# Recognizing the Strand Face of a Single-Stranded DNA-Binding Protein: A Minibinder Case Study

Target, a single-stranded DNA-binding protein from Bacillota: MNKVFLIGRMTSEPELRYTNTQTAVLRFSVALDRGKDKNGADRGADFPSVLAFGRTAENLSKFVGKGNRVAIDGHIHTGKYTKQNGDTVYTTDVIVDRVEFIDWKESGPKPDNQAPAGFETISDDDVPF

Starting binder, a 63-residue helical minibinder: GSYYQYELLTSLYRLMVGLDEAMAADPNFTRKQAKALAKKSFDDEKVEKFWDDFQKNIDKYFQ

Computed backbone of the complex, before any changes:
Amino acid sequence: MNKVFLIGRMTSEPELRYTNTQTAVLRFSVALDRGKDKNGADRGADFPSVLAFGRTAENLSKFVGKGNRVAIDGHIHTGKYTKQNGDTVYTTDVIVDRVEFIDWKESGPKPDNQAPAGFETISDDDVPF
Amino acid sequence: GSYYQYELLTSLYRLMVGLDEAMAADPNFTRKQAKALAKKSFDDEKVEKFWDDFQKNIDKYFQ
């Protein structure tokens, strides 16, 4: 089982990108408040890296800005890659499977929380297995 | 989607970031160098599994 459920605030304005197959990609961080300790002091926050693809990425970029809350239903993905300079980078990301919008941009279009899960433009039939 | 689909898409994202950086550093960066970068950036298993998709991603940069 590999499932993650997060509720937190977007830390910056998200920047939408596209693969050469026209799949949208959005990478952002979500601030997860740890609350207070027994003495009332703040315990800080966690800032996991989150990746969204396809329609989900487009909707997140469209409706959610810095400081807005979002609920993420996703899973952990780990990887590594080697930079051009030879350095190996190890990555841990939360992949968005489904999003629930809580806060949104006041001046933009409003989200529909009944949007389908996953990628509407990509199916298992598009994968070469 | 499937776990395989997300393995592919995260790899394409990382490749795209690497290509952006390489092309910004060298305006004469070639398609052949981009293919070499992809093979250097990922392990042999990922290169074998995803090579067609990596090439499609690279080819769009050099239309």

Proteins of this family coat exposed single-stranded DNA during replication and repair. The structures and outcomes here are computed, not measured: each effect is a score for a modelled interface, and no experiment has confirmed any of them.

The binder's first helix lies along target strands. Binder Y6 packs on target F53, H75 and I95, Y13 covers V25, R27 and L51, and R14 forms a salt bridge with D93. Helix 2 and the loop after it meet the target around Y81, T82 and Q84, while helix 3 approaches the loop at N20. Near the target's C-terminal end, F119, V127 and P128 also touch helix 1.

Each candidate is built on the reference, the best design so far, and replaces it only if it scores higher.

## Helix 1 and the aromatic contact at target Y81

The first candidate carries Q5->Y/K39->R. It scores far below the reference, and the model finds no binding pose it can trust. Binder Q5, on helix 1, packs on target F119 and V127, while K39, on helix 2, has no lasting contact. The larger tyrosine may fit poorly, but the contacts do not settle the cause, and the mutations are not separated.

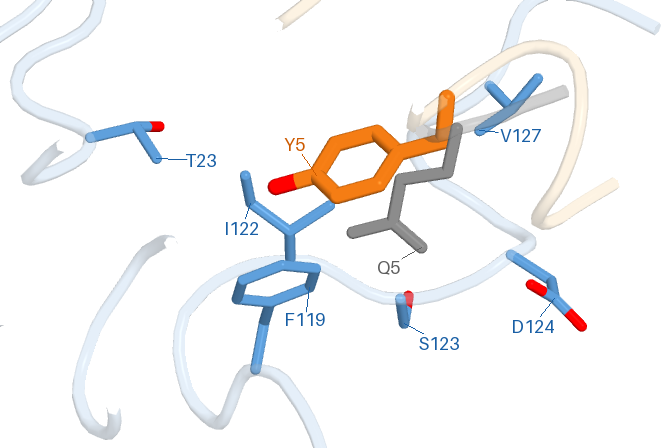
Q5->Y laid onto the earlier pose, with the old side chain in gray, the new one in orange and target residues including F119 and V127 in blue. In every panel, a dashed line is a polar contact in that particular model; the text follows the consensus of the predictions, so the two can differ.

F42->I changes a loop residue after helix 2. This candidate greatly underperforms the reference in silico, with no dependable pose. Binder F42 packs on target Y81, ring against ring. Isoleucine is also greasy but has no aromatic ring, which may be what this contact needs.

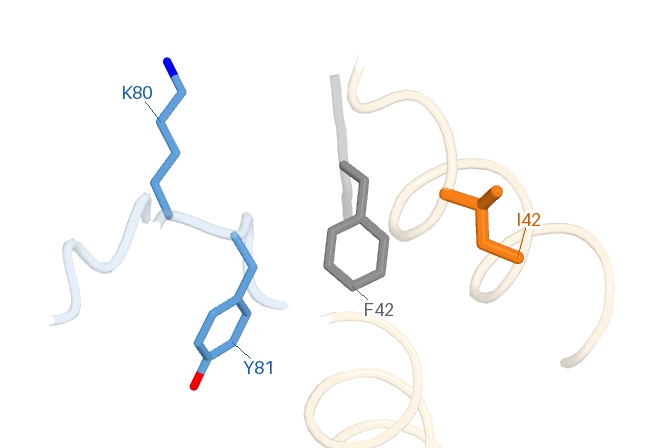
F42->I laid onto the earlier pose, beside target K80 and Y81.

At the middle of helix 1, Y13->H is predicted to destabilize the complex severely, and again the placement is lost. Binder Y13 spreads over target V25, R27 and L51. Histidine is smaller and more polar, so it probably covers this partly greasy patch less well.

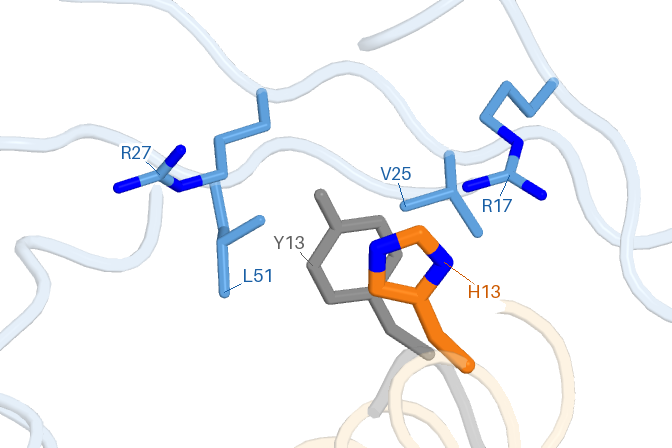
Y13->H laid onto the earlier pose, with target R17, V25, R27 and L51.

## The polar rim at target Q84 and D93

K40->L/K46->Y alters helix 2 and helix 3 together. The candidate is expected to be a much weaker binder, without a convincing pose. The side chain of binder K40 hydrogen-bonds to the backbone of target Q84; K46 only grazes K80. Leucine cannot make K40's hydrogen bond, a plausible cause, although K46->Y may contribute.

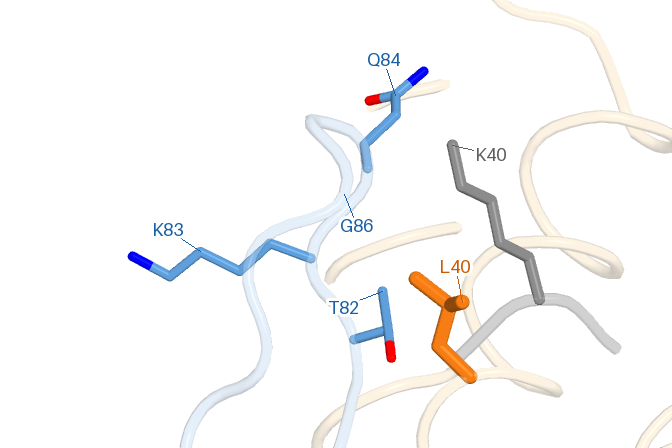
K40->L laid onto the earlier pose, with target T82, K83, Q84 and G86.

R14->I/F29->T pairs a helix 1 mutation with one in a loop. It scores far below the reference and has no reliable pose. Binder R14 packs on target Y81 and T91 and forms a salt bridge with D93, while F29 makes only slight contact with Q84. Isoleucine has no charge to offer D93, which may explain much of the loss, but the pair leaves the blame shared.

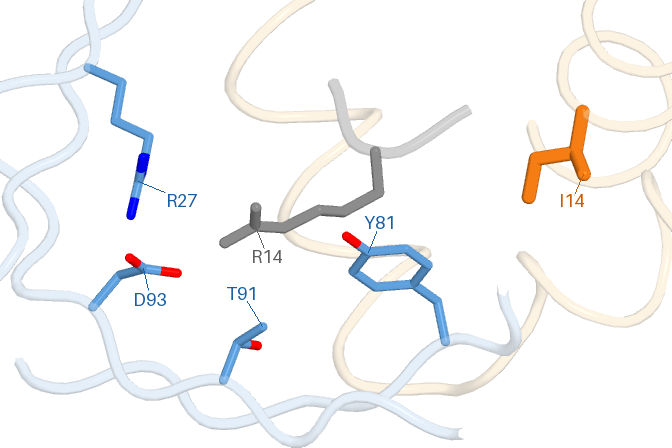
R14->I laid onto the earlier pose, with target R27, Y81, T91 and D93.

## Helix 3 near the target's C-terminal end

D53->E adds length to an acidic side chain on helix 3. The candidate outperforms the reference in silico and becomes the new reference. Binder D53 has no lasting contact, whereas E53 packs on target F129; elsewhere, binder Y13 now also packs on R17. The extra reach may help, since the charge is unchanged.

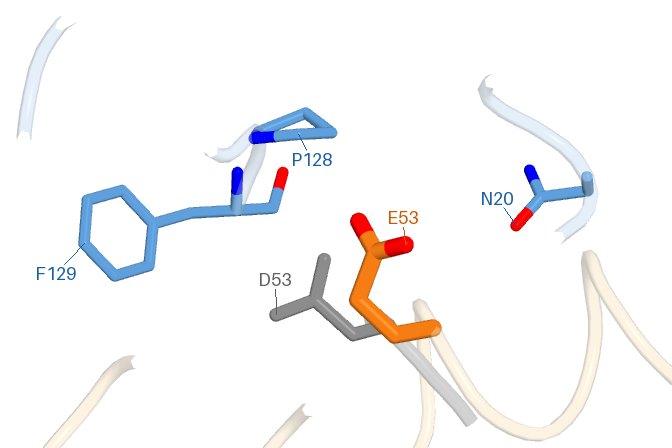
D53->E, with target N20, P128 and F129.

## Position 6, helix 2 and the base of helix 3

Y6->E/S41->A is predicted to destabilize the complex severely, leaving no trustworthy pose. In the reference, binder Y6 packs on target F53, H75 and I95. S41, on helix 2, pairs backbone to backbone with T82, and its side chain also hydrogen-bonds to the T82 backbone. Glutamate gives up an aromatic ring and alanine a hydroxyl, so either loss could matter.

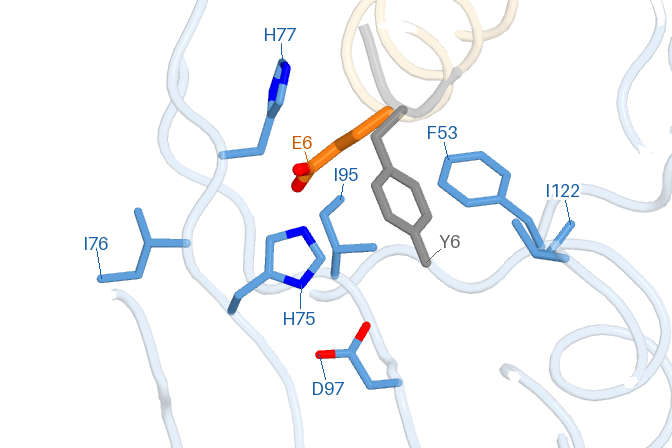
Y6->E laid onto the earlier pose, with target F53, H75, H77, I95 and nearby residues.

Q55->E/K60->D places two acids on helix 3. The candidate scores below the reference. Q55 touches nothing steadily before or after the change. Binder K60 hydrogen-bonds to the backbone of target Y18, but D60 merely brushes N20, and Y13 loses its contact with R17. The added negative charge may be unwelcome here, though the two mutations are not separated.

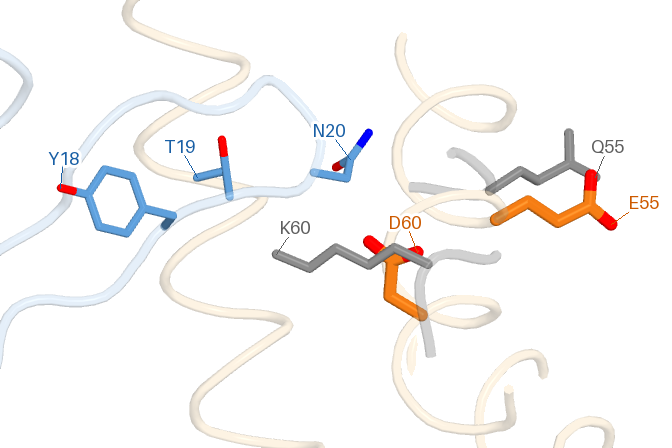
Q55->E/K60->D, with target Y18, T19 and N20.

Y6->E now appears alone. It still falls far below the reference, with no confident placement. S41 is intact this time, so the glutamate is enough to cause a large predicted loss in this background. Exchanging a ring that packs on target F53, H75 and I95 for a charged chain is a likely reason.

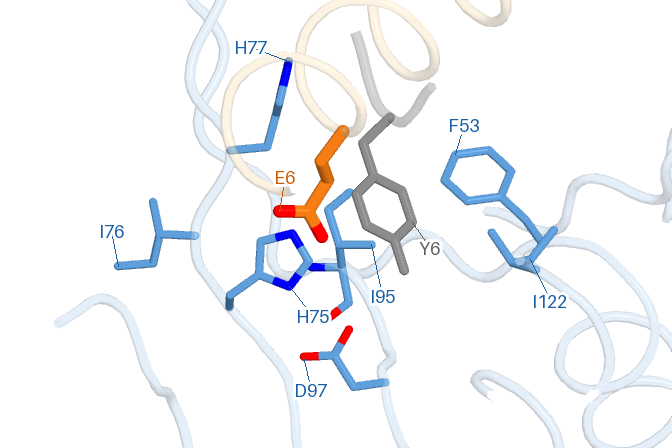
Y6->E as a single mutation laid onto the earlier pose, with target F53, H75, H77 and I95.

E7->Q/K40->G is expected to be a much weaker binder, and its pose is not credible. Binder E7 lies lightly against target H77, and K40 holds the Q84 backbone. Glutamine removes a charge, while glycine removes the whole side chain. The loss of the lysine's hydrogen bond is a reasonable suspect, as it was with leucine, but both tests of K40 include a second mutation.

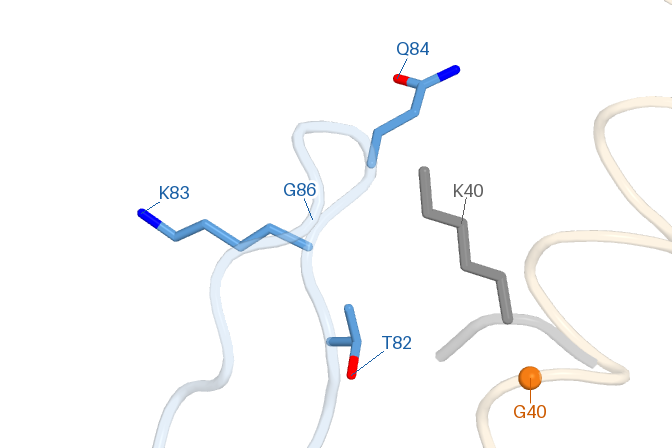
K40->G laid onto the earlier pose, with target T82, K83, Q84 and G86.

## Positions 6 and 14 along helix 1

Y6->E/R14->Y changes two helix 1 residues at once. The candidate scores far above the reference and takes its place. Binder E6 hydrogen-bonds to target H75 and packs on H75, H77 and I95, giving up F53. Y14 still packs on Y81 and T91, and now meets D93 through packing and a hydrogen bond instead of a salt bridge. The polar match between glutamate and histidine may help, but only in this company: Y6->E alone fails, and R14->Y alone is untested.

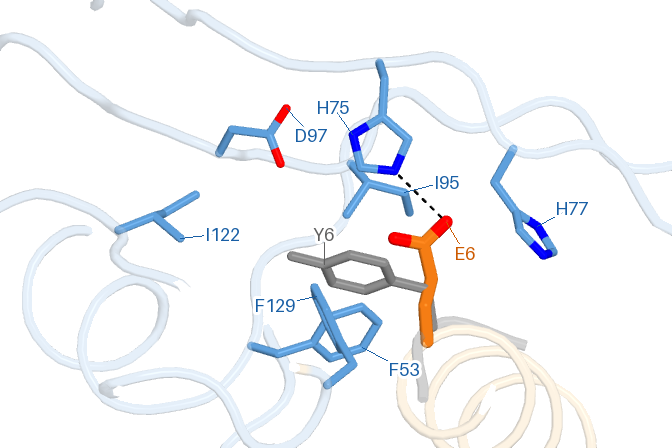
Y6->E in the Y6->E/R14->Y candidate, with target F53, H75, H77 and I95.

E6->Y restores the tyrosine while keeping Y14. This candidate underperforms the reference in silico. Binder Y6 regains target F53 and hydrogen-bonds to D97, and Y61 gains a hydrogen bond to R17, but the hydrogen bond to H75 and the packing on H77 disappear, as does Y13's contact with R17. With Y14 present, the polar link to the histidines seems worth more than the ring.

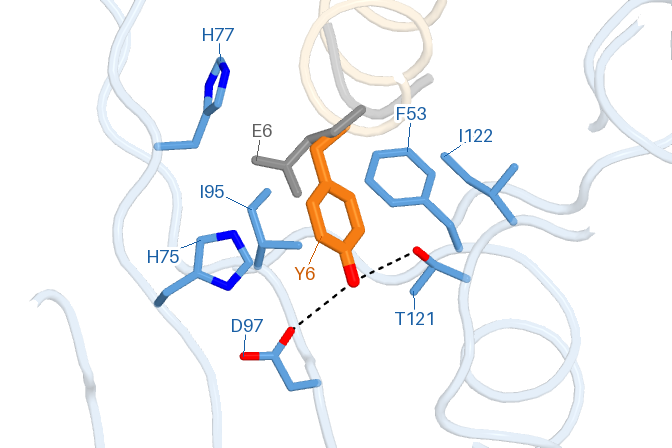
E6->Y, with target F53, H75, H77, I95 and D97.

E6->F tests a ring without a hydroxyl. It, too, is predicted to destabilize the complex relative to the reference. Binder F6 packs on target F53, H75 and I95 but cannot hydrogen-bond to H75 through its side chain. That missing polar contact is a likely reason.

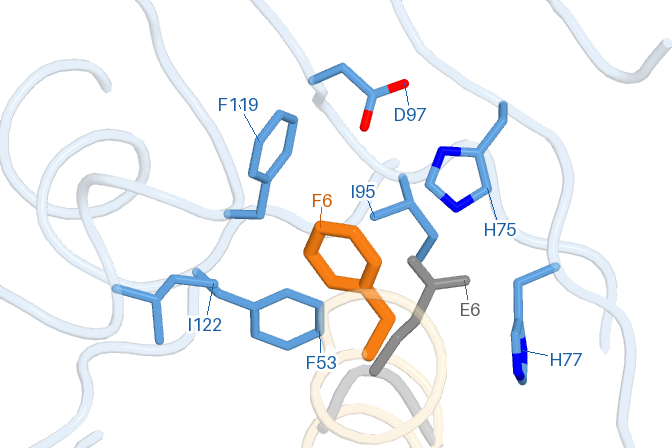
E6->F, with target F53, H75, H77 and I95.

## Target R17 and the strand edge at T82

D20->T removes an acid near the end of helix 1. The candidate scores far below the reference, and its pose dissolves. Binder D20 forms a salt bridge with target R17. Threonine is neutral and cannot replace it, which probably accounts for the loss.

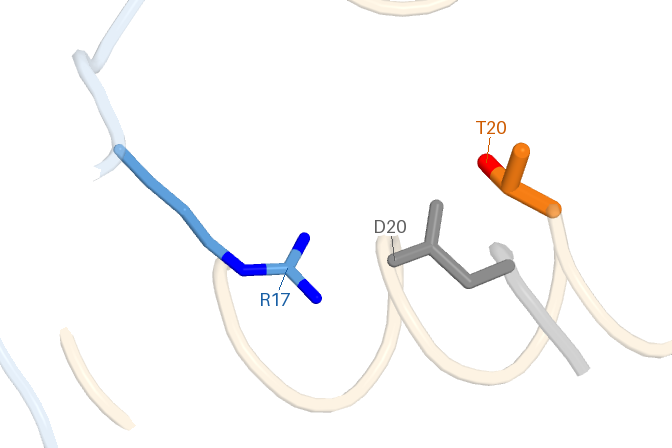
D20->T laid onto the earlier pose, with target R17.

S41->A/K56->E is expected to be a weaker binder than the reference. Binder A41 keeps the backbone pairing with target T82 but loses the side-chain hydrogen bond. On helix 3, E56 still packs on N20 and gains a hydrogen bond to it, while Y13 lets go of R17. The missing serine hydroxyl may matter, but the mutations are not separated.

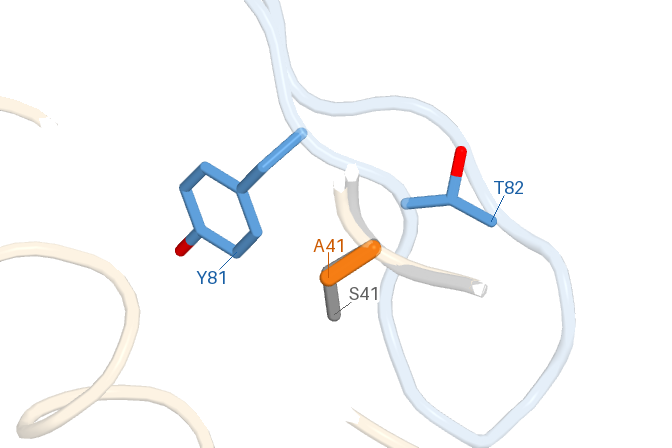
S41->A, with target Y81 and T82.

E6->M puts a flexible, greasy side chain at position 6. It scores below the reference. Binder M6 packs only on target I95, losing H75 and H77; Y61 gains a hydrogen bond to R17, and Y13 loses its contact there. Methionine offers no charge to the histidines, consistent with the results for tyrosine and phenylalanine.

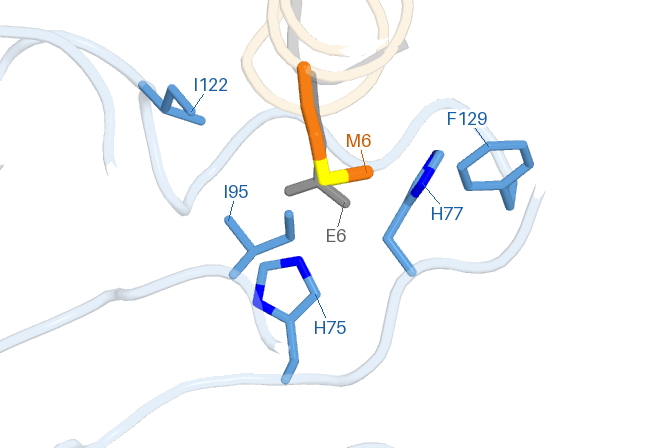
E6->M, with target H75, H77 and I95.

## The N20 loop and its surroundings

D20->E/N57->L performs about level with the reference. Binder E20 keeps the salt bridge with target R17, as its retained charge would suggest. On helix 3, L57 still packs on T19 but loses N57's hydrogen bonds to N20. Those bonds may add little, unless one mutation offsets the other.

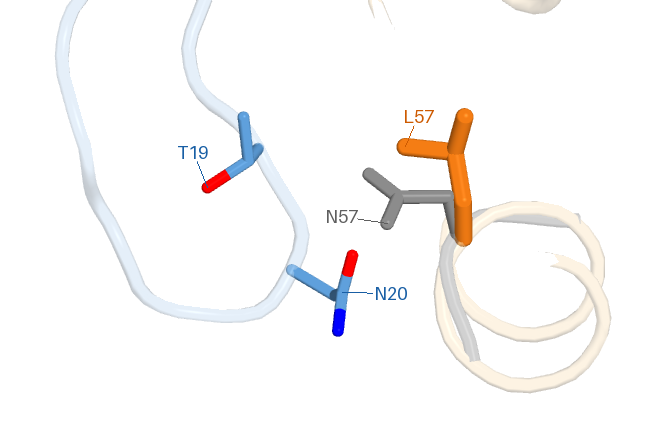
N57->L, with target T19 and N20.

Q5->E/K60->S also leaves the predicted strength essentially unchanged. Position 5 has no steady contact in either design. Binder K60 hydrogen-bonds to the backbone of target Y18 and T19 and packs on T19 and N20; S60 does none of this. The lysine's contacts therefore look dispensable, with the caveat that two mutations are combined.

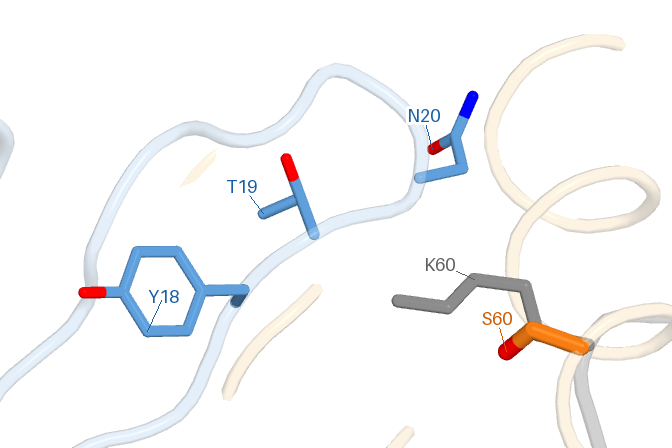
K60->S, with target Y18, T19 and N20.

V17->D/E53->T underperforms the reference in silico. Binder D17 gains a salt bridge with target R17, T10 now packs on L51, and Y14 hydrogen-bonds to R27. T53, like E53, makes only light contact. The new contacts do not explain the drop; the charge lost at position 53 is one possibility.

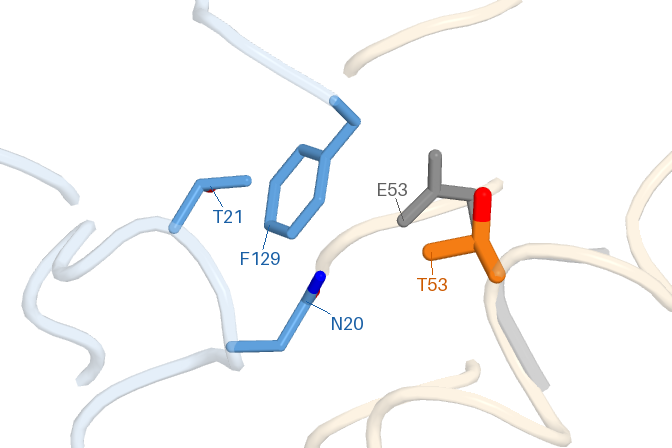
E53->T, with target N20, T21 and F129.

The reference from Y6->E/R14->Y therefore stands as the overall best. It combines D53->E, Y6->E and R14->Y, and is predicted to be a far stronger binder than the starting design.

Final binder: GSYYQEELLTSLYYLMVGLDEAMAADPNFTRKQAKALAKKSFDDEKVEKFWDEFQKNIDKYFQ

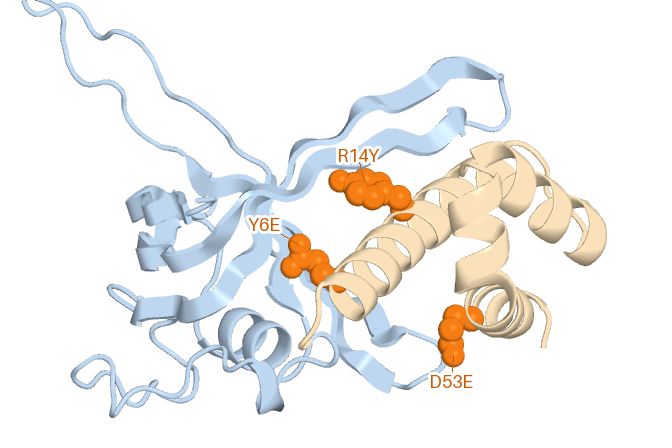
The whole final complex, with the target in pale blue, the binder in pale orange and the side chains that differ from the start as orange spheres.

## What this target wants from a binder

The predictions favor a first helix that matches each part of the strand face in turn. Position 6 wants an acid facing target H75 and H77, but only alongside tyrosine at 14; with arginine there, glutamate fails. Position 14 needs a side chain that can both pack on Y81 and T91 and engage D93, and isoleucine looks unsuitable. Position 13 favors tyrosine over histidine against V25, R27 and L51. Position 20 wants a negative charge for R17: aspartate and probably glutamate serve, while threonine does not.

Around helix 2, an aromatic at 42 suits Y81 better than isoleucine. Lysine at 40 and serine at 41 appear useful for their hydrogen bonds to the backbone of Q84 and T82, though less certainly, because their replacements always came with other mutations.

Helix 3 seems more forgiving. Positions 57 and 60 appear to tolerate the loss of polar contacts, but an acid at 60 is best avoided. Glutamate at 53 is favored over aspartate, for reasons the contacts leave uncertain. Binder L9, L12, M16 and L37 also touch the target, but they are never varied, so their importance remains open. The broader lesson is to judge a side chain with its neighbors: the same glutamate at position 6 fails in one setting and belongs to the best design in another.